# Reading a Helix and Two Arginines: An Antibody Design Talk

Our target is a YCII-related domain-containing protein from an unclassified Novosphingobium. The binder is an antibody Fv, with a heavy chain (HC) and a light chain (LC). Residues are counted straight along each chain shown, not by an antibody numbering scheme.

Target sequence: MGKYVMVVQSAAVPGKEAEYRDWYDAVHFHEICAIPGITGGRRLEPTGVAMGGDGPQSLVLYEIEADDPGAVMAEMAARSADGRITRSEFMDRSQSKLWIYADREMEG

Starting design: VH: QVKLVQSGAEVKKPGASVKVSCKASGYTFTEYSVAWVRQAPGQGLEWIGEINPKDGKTNYAQKFQGRATMTADTSTSTVYMELSSLRSEDTAVYYCARSDPKLLAEDVWGQGTTVTVSS VL: DIQMTQSPSSLSASVGDRVTITCQASQDVDFGLNWYQQKPGKAPKLLIYYMFIRHSGVPSRFSGSGSGTDYTFTISSLQPEDIATYYCQQKDRSSGTFGGGTKVEIK

The predicted pose of the binder on its target:
């Protein structure tokens, strides 16, 4: 059983920021957190404090406890295909990015 | 060991039909779909469609709608694909492949069946 | 049906080279993007599913990435056994459109 973080960047279709936020908060976040192996998450927004350029409009960190993080991703994709994870017309999919990182054990 | 074994090569005349079989073993037949994919000589892969053996539900690529018919026999763990009104451009190797619903991918493939349509 | 435009149609590279193949979909494919390897006279073999997840037993030199309509397959260090034609595929529960393929040869 390993520990991972799924890092998700996303943005609303221009002009639909409020609708996107409300949908994400009320629907999408909970659909993702229902996936076996995802133990929670944090929805994050930029503060304006940055070096090297602006960060994404929306950032979510999901905590994962699983034997295989690929299986978590496969379940997410399966639920998207069958409608248990809904799509939103308010999401600008061209700005969606996702990574899974493992905890690095540091010494000392 | 998951395996798909297909029927032998076929030679047909234009206007005829061909029926290719695909026998599955090594897994629970009704838990996976079976896709059919063809490849004309020197050409790429072309997805024809798929069948869910549990309920017999089929989906066909638009190009093959009305000409392709897929069936499944759960008692023999065998899927069939019939292509009607054959033309010379239907000459190809026809593959069956297991579609894993968790992967949304064809993870196991048959050996292929050569179908030749010539006058 | 979604159209998949794969490029290049062929390439030659030396052993150890980084090889990159691209696919462009006519519309967003969500997660349903796979990569297959086909050697002459053989059935295709699944390498990558869900854009970037390696199938069991696939060497780590094979990787995939992309989003929206643009997808990339990479062989980080080409090996002699990687001579094959590679195909992308858009897949969902009702469709499975393949790209035109990329033939990879060793110089």
């Amino acid at each position: 059983m390993g520990k991972y973080v799924m890092v998700v960047q996303s943005a609303a279709v221009p002009g639909k920021e409020a609708e996107y936020r409300d949908w994400y908060d009320a629907v999408h976040f909970h659909e993702i957190c229902a996936i076996p192996g995802i133990t929670g998450g944090r929805r994050l927004e930029p503060t304006g404090v940055a070096m090297g350029g602006d960060g994404p409009q929306s950032l979510v960190l999901y905590e994962i406890e699983a034997d295989d993080p690929g299986a978590v991703m496969a379940e997410m994709a399966a639920r998207s295909a069958d409608g248990r994870i809904t799509r939103s017309e308010f999401m600008d999919r061209s700005q969606s990015k996702l990574w899974i990182y493992a905890d690095r054990e540091m010494e000392g | 060991q998951v395996k798909l074994v297909q029927s032998g090569a076929e030679v047909k005349k234009p206007g005829a039909s061909v029926k290719v079989s695909c026998k599955a073993s090594g897994y629970t037949f009704t838990e996976y779909s079976v896709a059919w994919v063809r490849q004309a000589p020197g050409q790429g892969l072309e997805w024809i469609g798929e069948i869910n053996p549990k309920d017999g539900k089929t989906n066909y690529a638009q190009k093959f709608q009305g000409r392709a018919t897929m069936t499944a026999d759960t008692s023999t763990s065998t899927v069939y694909m019939e292509l009607s009104s054959l033309r010379s451009e239907d000459t190809a190797v026809y593959y069956c492949a297991r579609s894993d619903p968790k992967l949304l991918a064809e993870d196991v493939w048959g050996q292929g069946t050569t179908v030749t349509v010539s006058s | 049906d979604i159209q998949m435009t794969q490029s290049p149609s062929s390439l030659s590279a030396s052993v150890g080279d980084r090889v990159t193949i691209t696919c462009q979909a006519s519309q967003d494919v969500d997660f349903g993007l796979n990569w297959y390897q086909q050697k002459p006279g053989k059935a295709p073999k699944l390498l990558i599913y869900y854009m970037f997840i390696r199938h069991s037993g696939v060497p780590s030199r094979f990787s995939g990435s992309g989003s929206g309509t643009d997808y990339t397959f990479t062989i980080s260090s080409l090996q002699p056994e990687d001579i094959a034609t590679y195909y992308c595929q858009q897949k969902d529960r009702s469709s499975g459109t393949f790209g035109g393929g990329t033939k990879v040869e060793i110089k």

Nobody has made or tested any binder in this talk: the structures are computed, and the binding effects are predictions.

The site is a helical surface on the target. G70, M73, A74, M76, A77, A78, S80 and A81 give it a mostly small, greasy face, while R87 and R93 add positive charge at one side. In the starting model, the light chain does most of the touching. LC F31 and Y50 cover the alanines and M76, F52 and I53 rest against M73, D28 forms a salt bridge with target R93, and D30 hydrogen-bonds to S80.

Each variant is compared with the current lead, the best design so far.

## 1. LC D30W and D92E

The first variant carries two light-chain mutations, D30W in CDR-L1 and D92E in CDR-L3. It scores above the starting design in predicted binding and becomes the current lead. D30 gives up its hydrogen bond to S80, and W30 now lies against target R87 and R93. At 92, aspartate had no lasting contact, whereas glutamate forms a salt bridge with R87. Plausibly, an aromatic face and a longer acid both suit this arginine-rich edge, though the two effects are not separated.

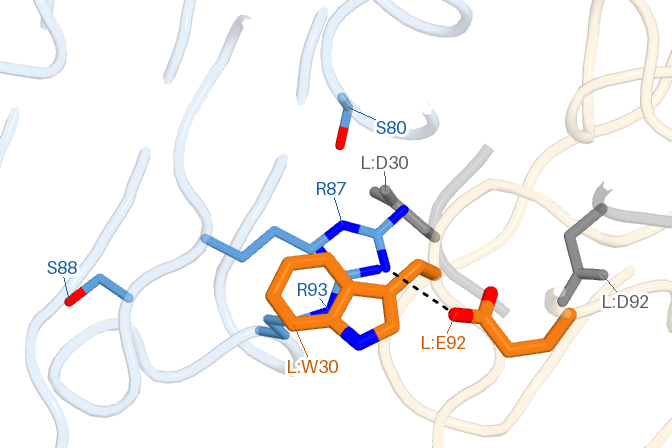
Close-up of LC D30W and D92E with target residues S80, R87, S88 and R93; the old side chains are gray, the new ones orange and the target's residues blue. Here and below, any dashes link polar atoms that lie close in one sampled model; a bond that most other predictions lack is treated as absent in the text.

## 2. LC F31H and E92M

Next come F31H in CDR-L1 and E92M in CDR-L3. This variant is predicted to impair binding severely, so the current lead stays. In the lead, F31 sits against M76, A77 and S80, and E92 pairs with R87. With both changed, the model no longer settles on a reliable placement. Histidine is more polar than phenylalanine, and methionine has no charge to offer R87; either loss could contribute.

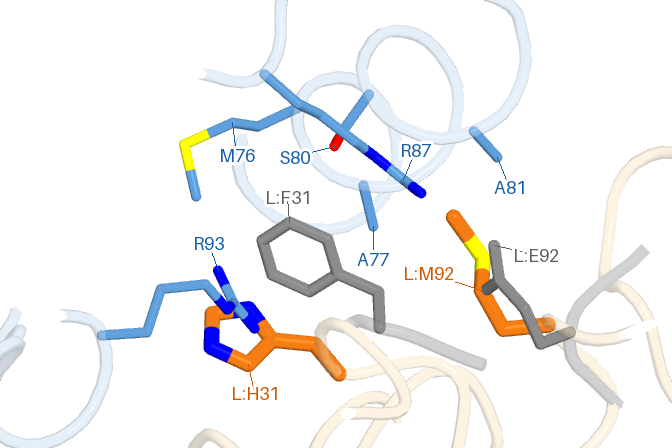
Close-up of LC F31H and E92M, laid onto the earlier design's pose, with target residues M76, A77, S80, A81, R87 and R93.

## 3. LC W30K and F31R

Two neighbors in CDR-L1 change here: W30K and F31R. The variant ranks far worse than the current lead, which is kept. W30 had been covering R87 and R93, and F31 the greasy helix face. The new complex cannot be placed with confidence. A likely reason is charge: two added positive side chains would face a region that already holds two arginines.

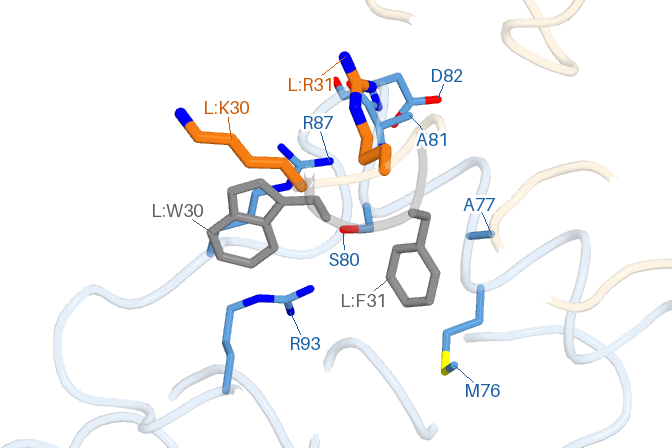
Close-up of LC F31R and W30K, laid onto the earlier design's pose, with target residues M76, A77, S80, A81, D82, R87 and R93.

## 4. HC K102R and LC F31M

This variant pairs K102R in CDR-H3 with F31M in CDR-L1. It is expected to be a much weaker binder than the current lead, which carries on unchanged. HC K102 only grazes A78, while LC F31 is well seated on M76, A77 and S80. Methionine is still greasy but lacks the flat aromatic ring, which may matter here. The pairing leaves the blame unassigned, and the predicted pose is too uncertain to compare contacts.

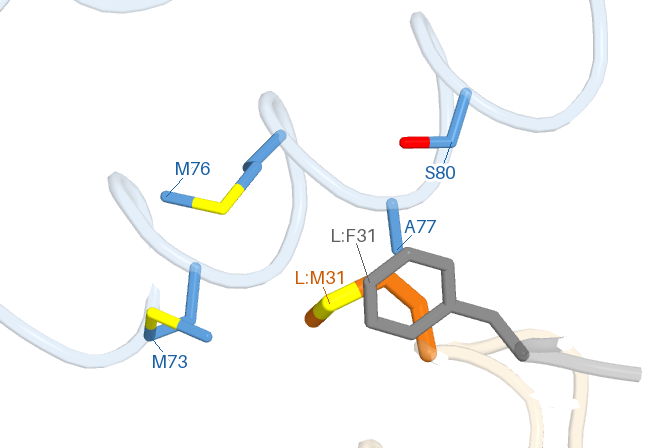
Close-up of LC F31M with target residues M73, M76, A77 and S80.

## 5. LC Y50M and I53L

Both mutations, Y50M and I53L, sit in CDR-L2. Together they rank worse than the current lead, so neither is carried forward. Y50 touches A77 and A78; M50 keeps only A77. L53 holds on to M73 and A74 and adds G70. The lost contact at 50 may outweigh the gain at 53, but this variant cannot say what either mutation does alone.

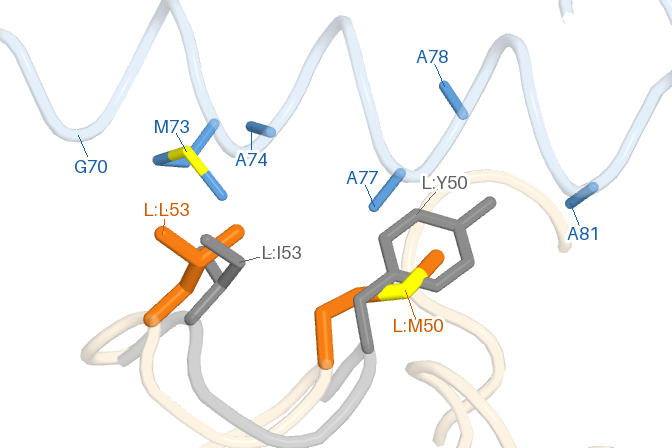
Close-up of LC I53L and Y50M with target residues G70, M73, A74, A77, A78 and A81.

## 6. LC W30G and Y50F

Here W30G removes a side chain from CDR-L1, and Y50F trims a hydroxyl in CDR-L2. Predicted binding drops far below that of the current lead, which remains in place. Glycine has nothing to lay across R87 and R93, the likelier source of trouble, since phenylalanine keeps the ring that met A77 and A78. That is an inference: the complex has no dependable pose.

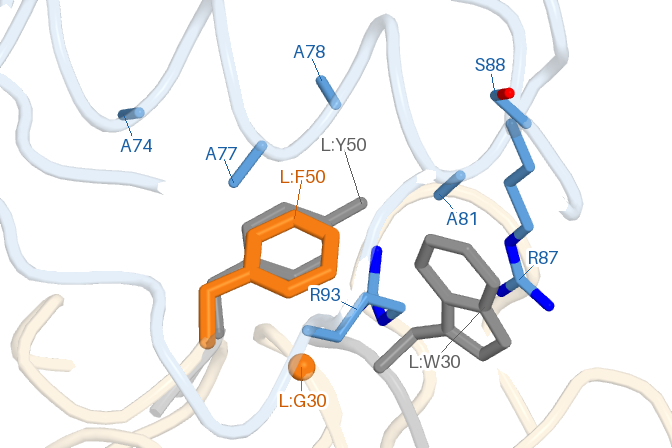
Close-up of LC Y50F and W30G with target residues A74, A77, A78, A81, R87, S88 and R93.

## 7. LC W30D and Y50M

W30D restores the starting residue in CDR-L1, and Y50M again changes CDR-L2. The variant is predicted to diminish binding greatly, and the current lead holds. The lead's W30 rests on both arginines, and its Y50 on A77 and A78. Aspartate has the right charge for arginine but gives up the broad aromatic surface, which may be costly. Again the model offers no trustworthy pose, and the two mutations remain entangled.

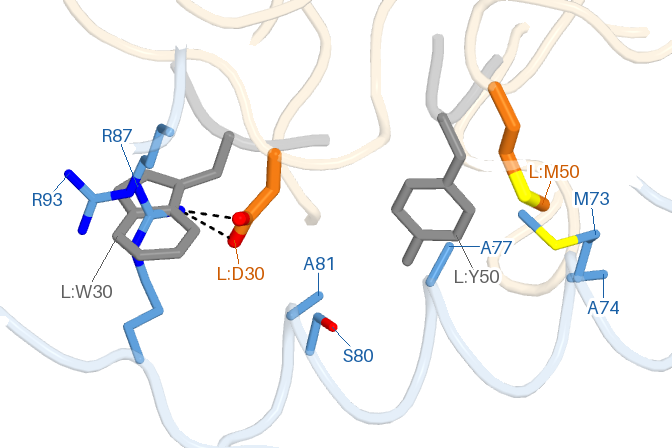
Close-up of LC Y50M and W30D with target residues M73, A74, A77, S80, A81, R87 and R93.

## 8. HC L103G and LC W30D

W30D returns, this time with L103G in CDR-H3. The result scores far below the current lead, which stays. HC L103 has no lasting target contact, so its direct contribution looks small, though glycine could loosen the loop. LC W30 does have contacts to lose, on R87 and R93. With the new pose unresolved, the share of each mutation stays open.

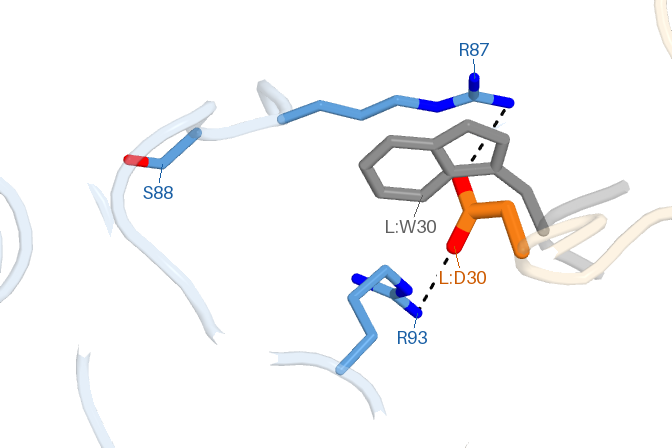
Close-up of LC W30D with target residues R87, S88 and R93.

## 9. LC Y50V

Now a single mutation in CDR-L2: Y50V. This variant ranks better than the current lead and replaces it. V50 keeps A77, gives up A78 and reaches M73. Around it, HC L104 gains A77, LC F31 gains M73 and LC I53 gains G70. A smaller greasy side chain probably lets the neighboring residues settle closer to the helix. Because nothing else changed, the predicted gain belongs to Y50V.

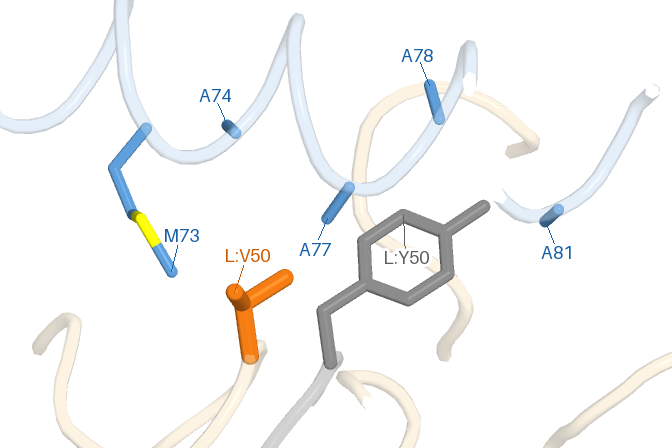
Close-up of LC Y50V with target residues M73, A74, A77, A78 and A81.

## 10. LC D28S and E92G

This variant changes two acids, with D28S in CDR-L1 and E92G in CDR-L3. It is expected to be a far weaker binder, and the current lead is retained. D28 had been paired with target R93, and E92 with R87. Neither serine nor glycine carries a charge, so both salt bridges have lost their acidic partner. That probably explains much of the fall, although the pose itself is no longer reliable.

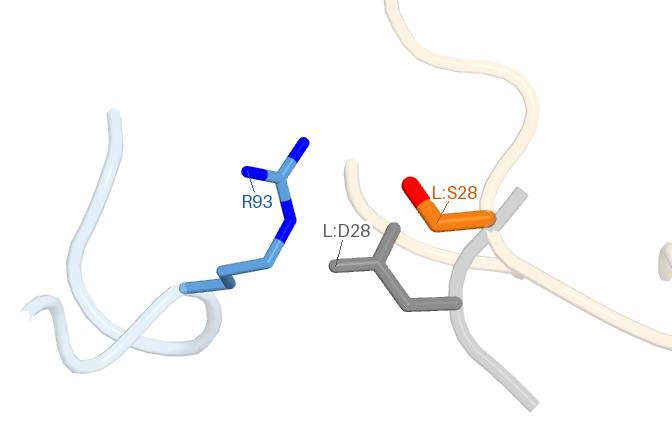
Close-up of LC D28S with target residue R93.

## 11. LC D28Q

D28Q tests the same CDR-L1 position alone. It scores below the current lead, a plain loss rather than a collapse, and is not kept. Q28 still lies against target R93, but the salt bridge is gone. Glutamine is polar yet neutral, so the missing negative charge is the likely cost. Contact with the arginine is evidently not enough by itself.

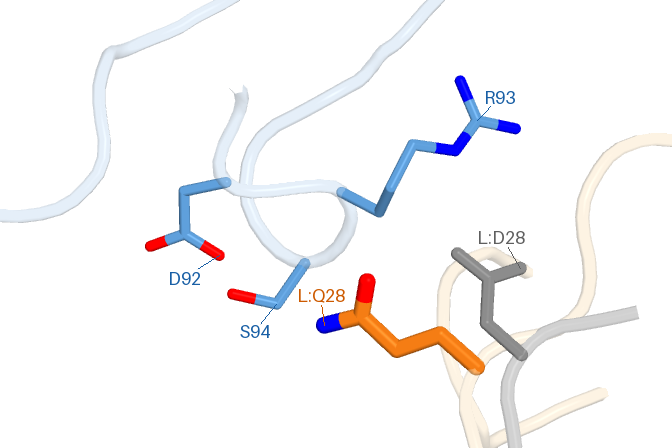
Close-up of LC D28Q with target residues D92, R93 and S94.

## 12. LC F31V and R93K

F31V shrinks a CDR-L1 side chain, and R93K swaps one positive residue for another in CDR-L3. Predicted binding is heavily impaired, and the current lead survives. The whole pose shifts: position 31 trades M73, M76 and A77 for A81, keeping S80. HC L104 loses A77, V50 moves from M73 to A81, and I53 loses G70. New contacts, including a hydrogen bond from W30's backbone to target R93, do not compensate. Valine is probably too small to fill phenylalanine's place; the binder's own residue 93 lacks lasting contact either way.

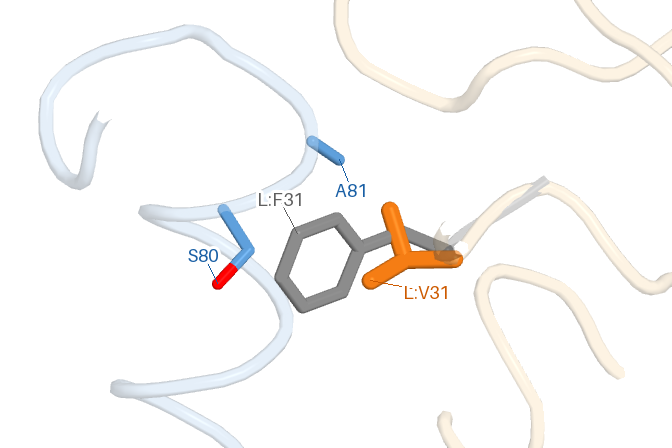
Close-up of LC F31V, with the old binder laid onto the new pose, and target residues S80 and A81.

## 13. LC Y49S

Y49S lies in the light-chain framework, just before CDR-L2. Alone, it ranks worse than the current lead, so Y49 stays. The tyrosine makes only a light contact with A74, and serine makes none that lasts. Losing that aromatic bulk may explain the drop, even at the rim of the interface.

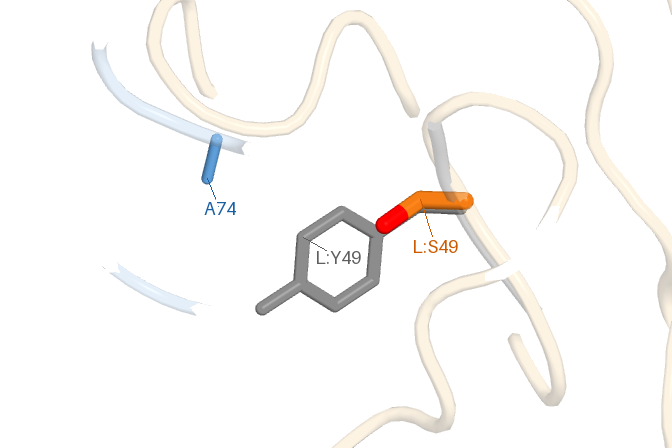
Close-up of LC Y49S with target residue A74.

## 14. HC P101Y and K102L

Two adjacent CDR-H3 residues change: P101Y and K102L. The variant is predicted to impair binding, and the current lead stands. On paper the contacts improve: Y101 settles on A78, and L102 on A74 and E75, where the old residues merely brushed the surface. Yet HC L104 loses A81. That displaced greasy contact may be part of the price, but the contacts do not fully account for the result.

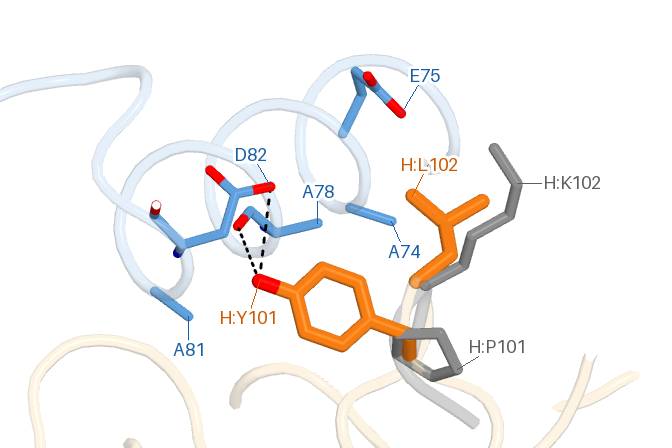
Close-up of HC K102L and P101Y with target residues A74, E75, A78, A81 and D82.

## 15. LC F52D and I53L

Back in CDR-L2, F52D puts an acid where an aromatic ring was, and I53L exchanges one greasy residue for another. This variant ranks far better than the current lead and takes its place. The contacts would not have suggested it. D52 only skims M73, F31 and V50 lose their contacts there, and L53 touches the same G70, M73 and A74 as I53 did. So the cause remains unexplained, and the credit belongs to the pair.

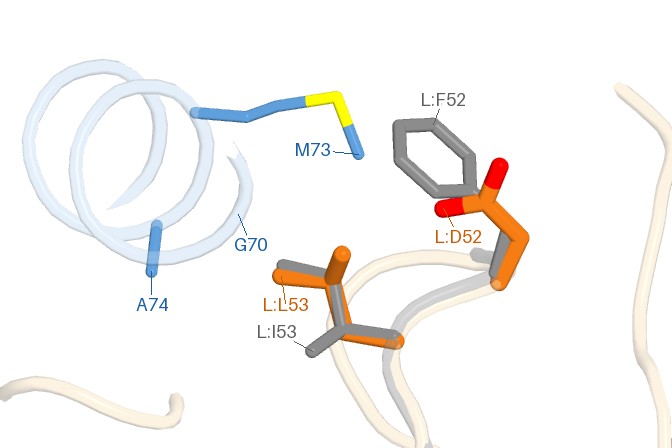
Close-up of LC I53L and F52D with target residues G70, M73 and A74.

## 16. LC Y49R and L53F

Finally, Y49R changes the framework and L53F changes CDR-L2. The variant scores far below the current lead, which is not displaced. Y49 lightly touches A74, while L53 covers G70, M73 and A74. Arginine brings charge to a greasy patch, and phenylalanine brings bulk beside it; either could disturb the fit. No reliable pose emerges to tell us which.

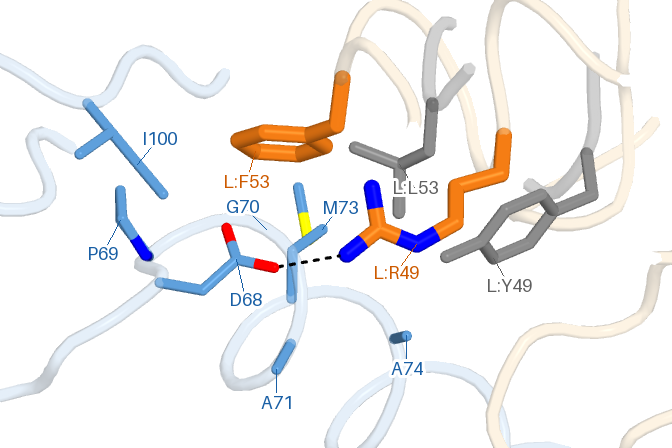
Close-up of LC L53F and Y49R with target residues D68, P69, G70, A71, M73, A74 and I100.

## The final design

The overall best is the variant with F52D and I53L, built on D30W, D92E and Y50V. It is predicted to bind far better than the starting design, and its modelled interface is confident.

Final design: VH: QVKLVQSGAEVKKPGASVKVSCKASGYTFTEYSVAWVRQAPGQGLEWIGEINPKDGKTNYAQKFQGRATMTADTSTSTVYMELSSLRSEDTAVYYCARSDPKLLAEDVWGQGTTVTVSS VL: DIQMTQSPSSLSASVGDRVTITCQASQDVWFGLNWYQQKPGKAPKLLIYVMDLRHSGVPSRFSGSGSGTDYTFTISSLQPEDIATYYCQQKERSSGTFGGGTKVEIK

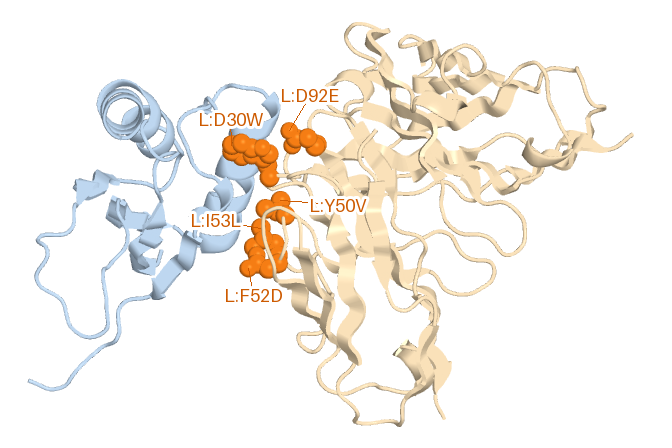
The whole final complex, with the target in pale blue, the binder in pale orange and the side chains that differ from the start as orange spheres.

## What this target wants from a binder

The predictions favor a greasy center with an acidic and aromatic edge. At the center, LC F31 covers M76, A77 and S80. Histidine, arginine, methionine and valine all did far worse there, though always alongside another mutation, so keeping phenylalanine is well supported but not proven. LC V50 is the clearer lesson: compact and greasy beside A77, it improved the prediction on its own. HC L104 adds contact with A77 and A81, which changes elsewhere in CDR-H3 can disturb.

At the edge, the arginines want negative charge. LC D28 pairs with target R93, and neutral glutamine alone weakened the prediction. LC E92 pairs with R87, and both replacements failed, in company. LC W30 spans the two arginines; lysine, glycine and aspartate fared badly there, again only in pairs. Added positive charge is best avoided here, and the binder's own LC R93 already sits near target R87, a possible liability that no variant removed.

Along the rim, keep LC Y49, since serine alone was worse. Leucine at LC 53 suits G70, M73 and A74, and aspartate at LC 52 is favored together with it, for reasons the contacts do not reveal. That is a useful caution: more contact did not always mean a better prediction.